# Mutating a nanobody against a cyanobacterial 2Fe-2S protein

The target is a 2Fe-2S iron-sulfur cluster-binding protein from Cyanophyceae, possibly just one domain of it. The binder, a nanobody, covers a mixed polar and hydrophobic face of beta strands and adjoining loops.

Target sequence: MSVNIKFVLPSGETFLLSGEEGESLLQLKQSYPSELNDLECACEGSLACSTCHVIVDKIHYPMTGEISDEENDMLDLAPKVTATSRLGCQVKLTKQLEGAIFTIPSNNRNTSLSSR

Starting binder: QVQLVESGGGLVQAGGSLRLSCAASGNISSIRLWGWYRQTPGSQRELVATIVLIRGEDAGNTNYVDSVKGRFTISGDNAKNTVYLQMSSLKPEDTAVYYCNLSQLPGRTVRLNEYWGQGTQVTVSS

Computed backbone of the complex, before any changes:
């Protein structure tokens, strides 16, 4: 069953993307690579990076599932972490997440690469 | 183009009820993500309730922030292109400007068009 979710990019652009129940946001990025280019996911879900960091809206955050100690440890290293942050590779789509809003934080760790 | 007009705000005593309305005019798409937000001076807008309406489906998917569960109900009227927020058991903490928001797909693209209402004041006195 498909799930419709909203993404807010650092540019301010917003997209409504459709994924299947059971897919992670990493898998969704793989279906929409140009739209979700800012969601890097460098470690491909291994919890060895924080580049799949998303900020979840307060309504749907409790519906994203439990956060493991490993994810929490990696989130502590993420720039711009918030009280409703998750690593997208750990968030699986369910019908409860229909209409959820995920915000991709701006990439401050690459300031030397984005300087102009 | 879509315009959103909110109505139904006002002053009410604690424990009372209000129903907010948000009517959309213009081209309405088959998938519509509606939200009610609220904002107090000096704070960011807070998402309060959502409803997802999809053409051909009988019921909208609804969700609420924990602080209003059991007290507020969001609903839609597809014939009138209107969403409502029924607010019951109101508390002084619910005092805010309430905004409706609509996100929809204008065509065969995944890029959303987003629209905001002007806001309606809700004041809950003790």

Numbering is sequential along each chain, not an antibody scheme. At the start, the binder's CDR3 runs along the target strand from Glu13 to Leu17, CDR1 touches target Lys6 and Leu16, CDR2 meets target Glu98, and the framework lies against target Asp57, Ile59, His60 and Met63.

All structures and binding effects here are model predictions, not experimental findings. Each mutant is compared with the reference, the best design up to that point.

## 1. N101D

With N101D, the binder's predicted hold on the target tightens. Asn101 in CDR3 only grazes target Lys6, whereas Asp101 forms a salt bridge with it. Adding a negative charge at almost the same size plausibly suits the lysine. Binder Glu114 also gains packing against target Thr14. This mutant becomes the reference.

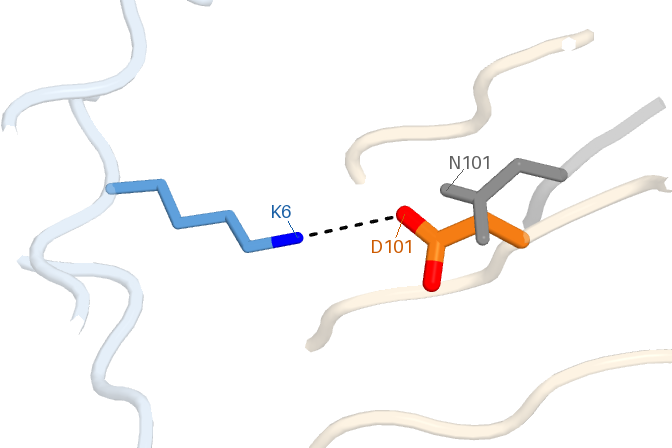
N101D beside target Lys6, with the old side chain gray, the new one orange and target residues blue. Throughout, dashed lines are the polar contacts of just the one model drawn; a bond that most other predictions lack is treated as absent in the text.

## 2. V52A + P106A + R111P + E114Y

After V52A + P106A + R111P + E114Y, the binder is predicted to bind far more loosely. No reliable pose emerges. In the reference, Val52 rests against target Glu98, Pro106 skims target Leu16, and Arg111 and Glu114 form salt bridges with target Glu13 and Lys6. Removing these charges may contribute, but no mutation is isolated. The reference stays.

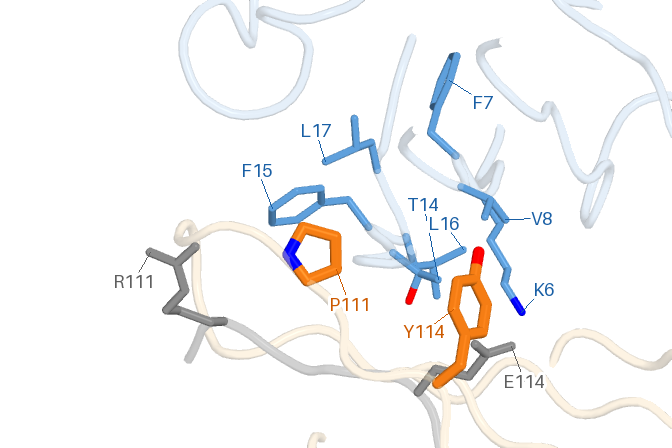
E114Y and R111P laid onto the earlier pose, with target Lys6 and Thr14 to Leu17.

## 3. L112S

Swapped into the reference, L112S is predicted to boost binding. Leu112 in CDR3, though well packed in the starting design, has no stable contact in the reference. Ser112 sits against target Glu13 and Thr14 and hydrogen-bonds to Thr14, including its backbone. A small hydroxyl seems to suit this polar strand. Binder Leu105 also reaches target Leu17. The mutation is carried forward.

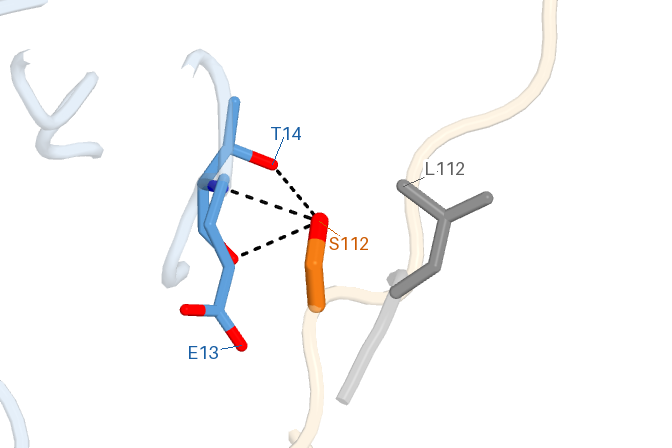
L112S with target Glu13 and Thr14.

## 4. S112R

Under S112R, predicted affinity holds about steady. Arg112 loses the serine's packing and its hydrogen bonds to target Thr14, and finds no lasting partner. The contacts do not explain the tie, which cautions against crediting those bonds for the previous gain. Ser112 is retained.

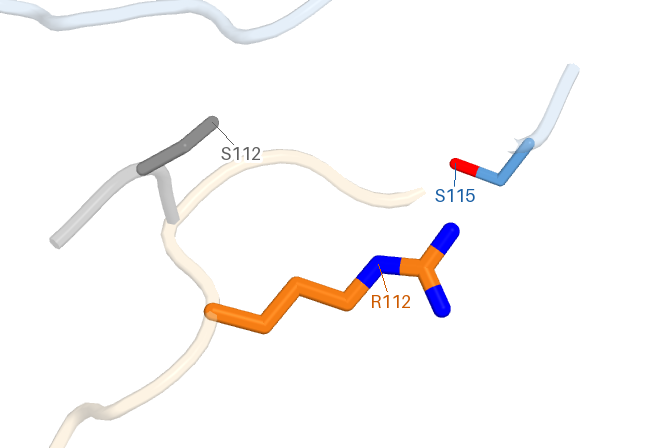
S112R with the old binder laid onto the new pose, showing target Ser115.

## 5. L33R + V52H + I54V + S103P

Mutant L33R + V52H + I54V + S103P is expected to bind far more loosely than the reference. Its placement is uncertain. In the reference, Leu33 lies against target Lys6, Leu16 and Gly99, Val52 meets target Glu98, and Ile54 brushes target Asn4. Arginine could repel Lys6, and proline lacks the hydroxyl with which Ser103 binds that lysine. The mutant is dropped.

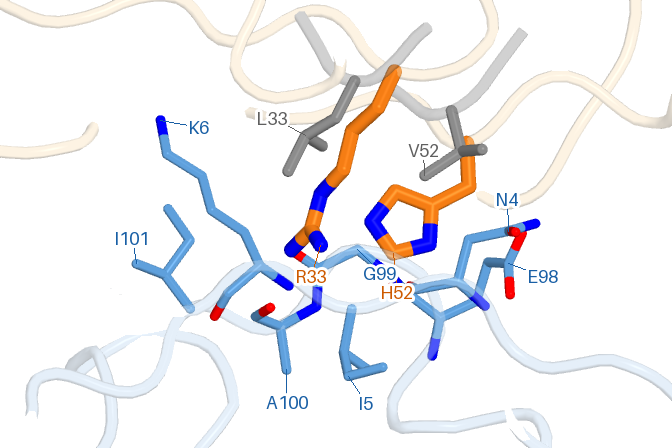
L33R and V52H laid onto the earlier pose, with target Asn4, Lys6, Glu98 and Gly99.

## 6. T50S

With T50S, the modelled hold on the target loosens. Thr50 in CDR2 lightly touches target His60 and Gly99. Serine, a methyl group smaller, keeps no regular contact, and framework Leu47 loses its packing on target Asp57. The methyl may help seat this side of the binder, so even a marginal contact can matter. Thr50 stays.

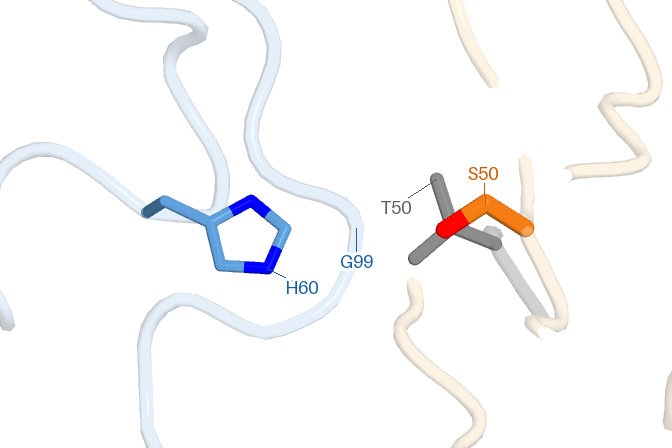
T50S with target His60 and Gly99.

## 7. S103A

After S103A, the binder is expected to bind about as before. Ser103 in CDR3 hydrogen-bonds to target Lys6 and packs against it, while alanine merely grazes target Lys6 and Leu16. Binder Glu114 gains a hydrogen bond to target Thr14, which may compensate. The hydroxyl appears dispensable here, but the reference is unchanged.

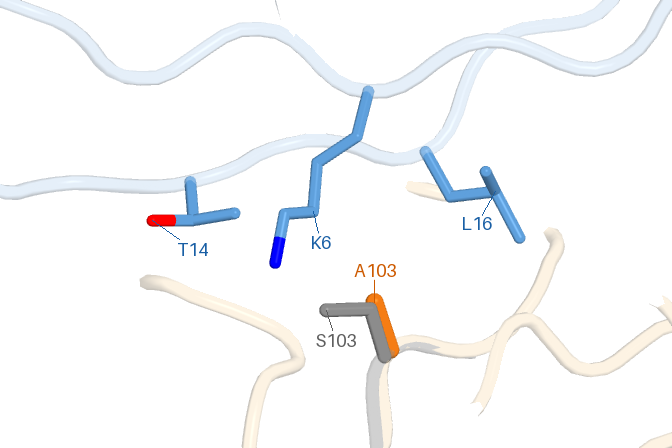
S103A with target Lys6, Thr14 and Leu16.

## 8. L33Q

Introduced into the reference, L33Q is predicted to impair binding severely. The complex can no longer be modelled with confidence. Leu33 in CDR1 nestles among target Lys6, Leu16 and Gly99, where a polar amide is probably a poor substitute for its branched hydrocarbon. Since this mutation comes alone, the loss belongs to position 33. Leucine stays.

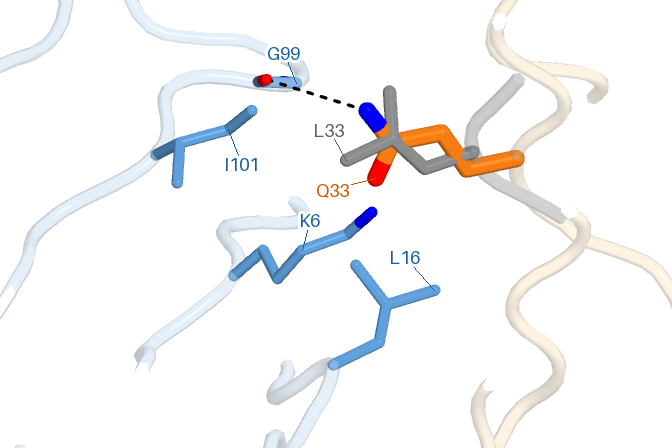
L33Q with target Lys6, Leu16, Gly99 and Ile101.

## 9. L33I + L53M + L105Q + V110P

Under L33I + L53M + L105Q + V110P, predicted affinity falls sharply. Ile33 keeps target Leu16 and Gly99 but loses Lys6, and position 53 remains out of contact. Gln105 gives up target Leu17 and hydrogen-bonds to the Leu16 backbone. Pro110 trades target Phe15 for Leu17, Tyr32, Glu35 and a backbone bond with Leu16. Binder Val65 leaves target Ile59. Poorer hydrophobic fit may outweigh the new contacts, though the cause is unresolved. None is kept.

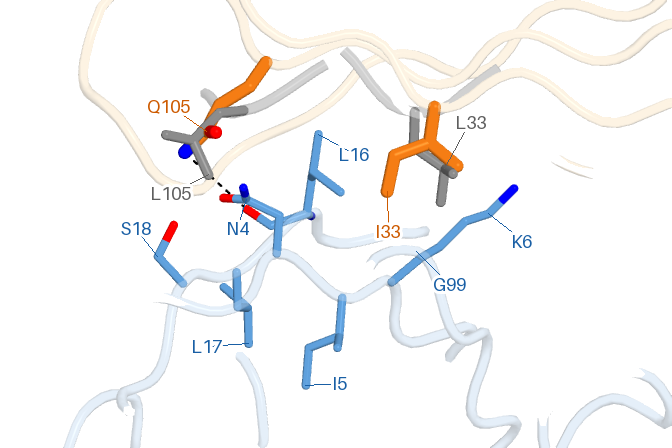
L33I and L105Q with target Lys6, Leu16, Leu17 and Gly99.

## 10. I31E

The predicted outcome for I31E is a binder far looser than the reference. Ile31 in CDR1 packs against target Asn4, whereas Glu31 only skims target Asn4 and Leu16. The carboxylate finds no salt bridge, so it probably pays for shedding water and gains little in return. Ile31 stays.

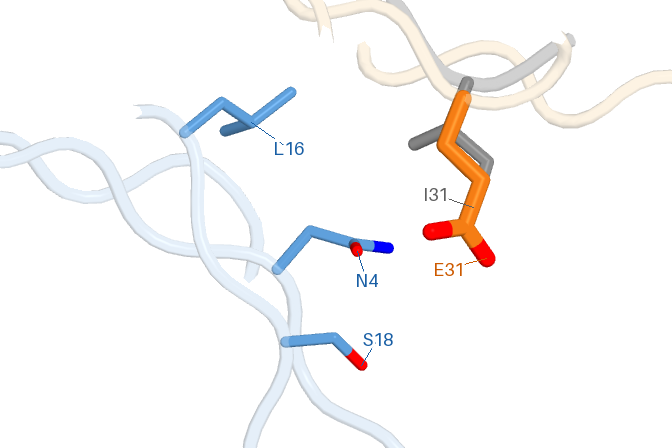
I31E with target Asn4, Leu16 and Ser18.

## 11. I31T + V52K + S103E + Q104Y

With I31T + V52K + S103E + Q104Y, the predicted hold loosens greatly. The mutant has no dependable pose. Threonine makes the contact with target Asn4 more polar, and larger side chains replace those by target Glu98, Lys6 and Leu16. Lys52 and Glu103 might seem well matched to Glu98 and Lys6, but complementary charges also need room. The mutant is discarded.

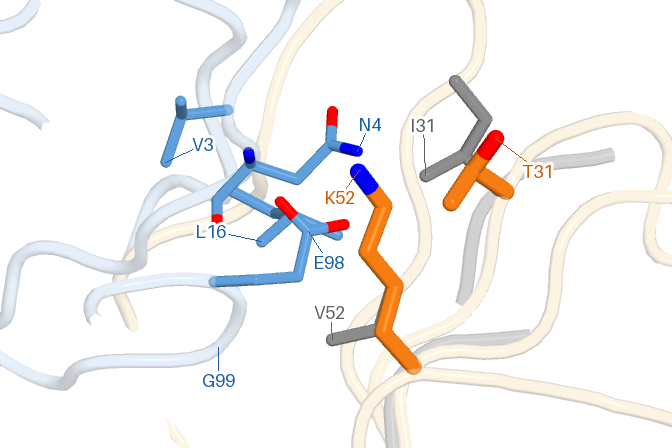
V52K and I31T laid onto the earlier pose, with target Asn4, Leu16, Glu98 and Gly99.

## 12. I28L + S103D + R108S + E114D

After I28L + S103D + R108S + E114D, the binder is predicted to bind more tightly. Asp103 replaces the serine's hydrogen bond to target Lys6 with a salt bridge, packs on target Leu16 and hydrogen-bonds to target Thr14. The shorter Asp114 loses the glutamate's contacts with Lys6 and Thr14. Positions 28 and 108 have no steady contact before or after. Relocating the salt bridge may help, but is not tested alone. All four mutations enter the reference.

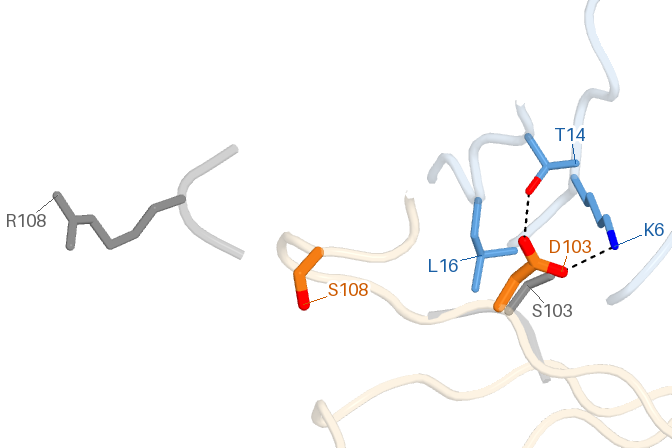
S103D and R108S with target Lys6, Thr14 and Leu16.

## 13. E57R + D103S + S112L + N113V

Swapped into the reference, E57R + D103S + S112L + N113V is expected to impair binding heavily. Ser103 reverts to a hydrogen bond with target Lys6, and Asp114 takes over the salt bridge. Ser112 and Asn113 only brush target Gly12 in this reference. Leu112 bonds to target Thr14 through its backbone, while Val113 and Arg57 have no lasting partner. Binder Leu105 loses target Leu17, and Asn61 gains a bond to the target Glu98 backbone. These exchanges do not explain so large a drop. The reference stands.

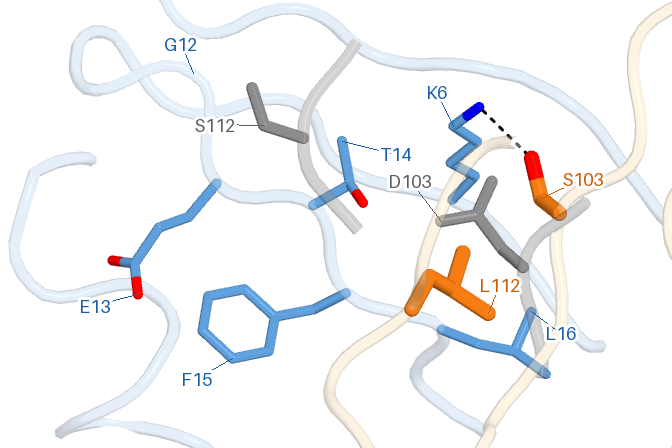
D103S and S112L with target Lys6 and Gly12 to Leu16.

## 14. D101N + D103S + P106A + N113V

Under D101N + D103S + P106A + N113V, predicted affinity goes up. Positions 101 and 103 surrender their salt bridges to target Lys6, which is now paired with Asp114 and hydrogen-bonded to Ser103. Ala106, like the proline, makes no steady contact, and Val113 grazes target Thr14.

Elsewhere, binder Thr50 settles against target His60, and Asn63 gains target Met63 and a bond to the Gln96 backbone. Binder Leu33, Leu47 and Val65 lose target Leu16, Ile101 and Ile59, respectively. The binder may simply sit better. D103S and N113V also occur in mutant 13, so their effect depends on, or is outweighed by, the accompanying mutations. This mutant becomes the reference.

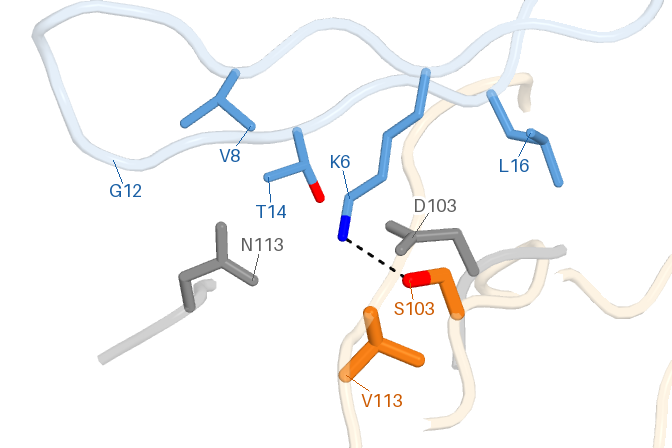
D103S and N113V with target Lys6, Gly12, Thr14 and Leu16.

## 15. L33P + L105P + S112K + V113A

Mutant L33P + L105P + S112K + V113A is predicted to bind far more loosely than the reference. No trustworthy pose is found. Prolines replace the leucines against target Lys6, Gly99 and Leu16, and may distort the binder's backbone. Lysine removes the hydroxyl of Ser112, now bonded to target Thr14 again, and alanine trims a slight contact with that residue. Nothing is carried forward.

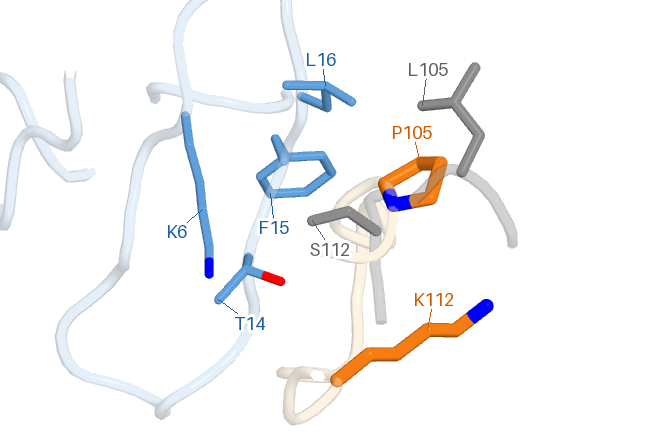
S112K and L105P laid onto the earlier pose, with target Lys6, Thr14, Phe15 and Leu16.

## 16. I31L + L105S + V113T + D114P

With I31L + L105S + V113T + D114P, the computed hold weakens drastically. The binding geometry becomes uncertain. Ile31 and Leu105 both cover target Leu16 in the reference, and the mutations reshape one and shrink the other. Thr113 alters a light touch on target Thr14, and Pro114 removes the acid paired with target Lys6. Any of these could contribute. The reference is kept.

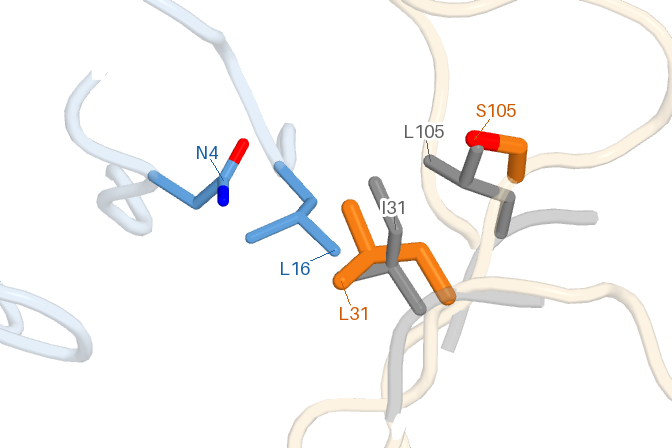
I31L and L105S with target Asn4 and Leu16.

## 17. L33S + V52K + R111Y + S112L

After L33S + V52K + R111Y + S112L, the binder is expected to bind much more loosely. It cannot be placed reliably. Serine takes hydrophobic bulk away from target Lys6 and Gly99, echoing L33Q. Tyrosine cannot reproduce Arg111's salt bridge to target Glu13, and the side chains by target Glu98 and Thr14 both grow. Their effects cannot be separated, and the mutant is set aside.

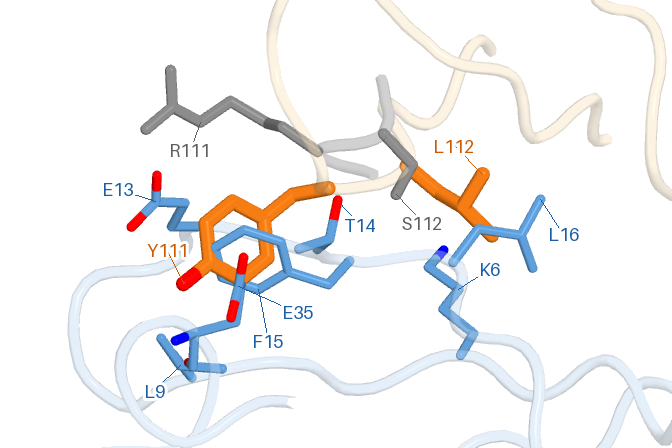
S112L and R111Y laid onto the earlier pose, with target Lys6, Glu13 to Leu16 and Glu35.

## 18. V52R + V110M + S112Y + D114Y

Placed in the reference, V52R + V110M + S112Y + D114Y is predicted to impair binding greatly. The pose is again unresolved. Every side chain grows, which may crowd target Glu98 and the strand where binder Val110 and Ser112 bond to Leu16 and Thr14. Tyr114 also forfeits the salt bridge to target Lys6. The reference remains.

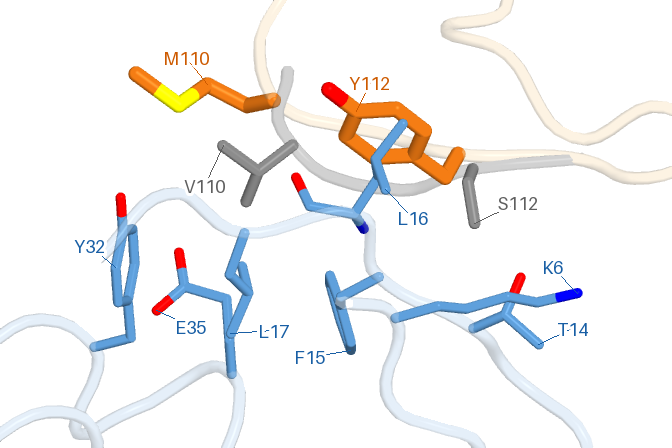
S112Y and V110M laid onto the earlier pose, with target Thr14 to Leu17, Tyr32 and Glu35.

## What the predictions favor

Mutant 14 is the best design overall, with a confidently modelled interface and far better predicted binding than the start. Its net mutations are I28L + P106A + R108S + L112S + N113V + E114D.

Final binder: QVQLVESGGGLVQAGGSLRLSCAASGNLSSIRLWGWYRQTPGSQRELVATIVLIRGEDAGNTNYVDSVKGRFTISGDNAKNTVYLQMSSLKPEDTAVYYCNLSQLAGSTVRSVDYWGQGTQVTVSS

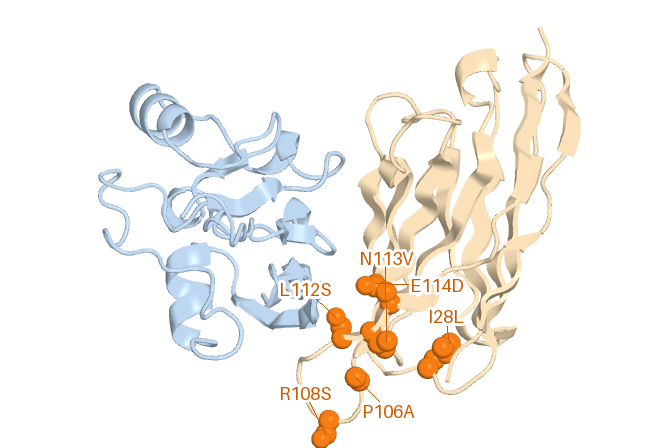
The final complex, with the target pale blue, the binder pale orange and side chains that differ from the start as orange spheres.

The predictions favor hydrophobic cover around target Asn4, Lys6, Leu16 and Gly99, supplied by binder Ile31, Leu33 and Leu105. Across the interface, Thr50 and Asn63 meet target His60, and Leu47 rests on target Asp57 and Ile59. Compact Val52 sits against target Glu98, although its replacements, all unfavorable, come only in combinations.

CDR3 pairs with the target strand through the backbones of Val110 and Ser112, while Arg111 offers a positive charge to target Glu13. Serine improves on leucine at 112, and arginine does about as well. Target Lys6 has an acidic partner in every reference, but more acids are not necessarily better: Asp114, with small polar Ser103 nearby, suffices.

The clearest things to avoid are glutamine at binder position 33, glutamate at 31 and trimming Thr50 to serine. More tentatively, the predictions disfavor prolines at contact positions and several bulky replacements at once.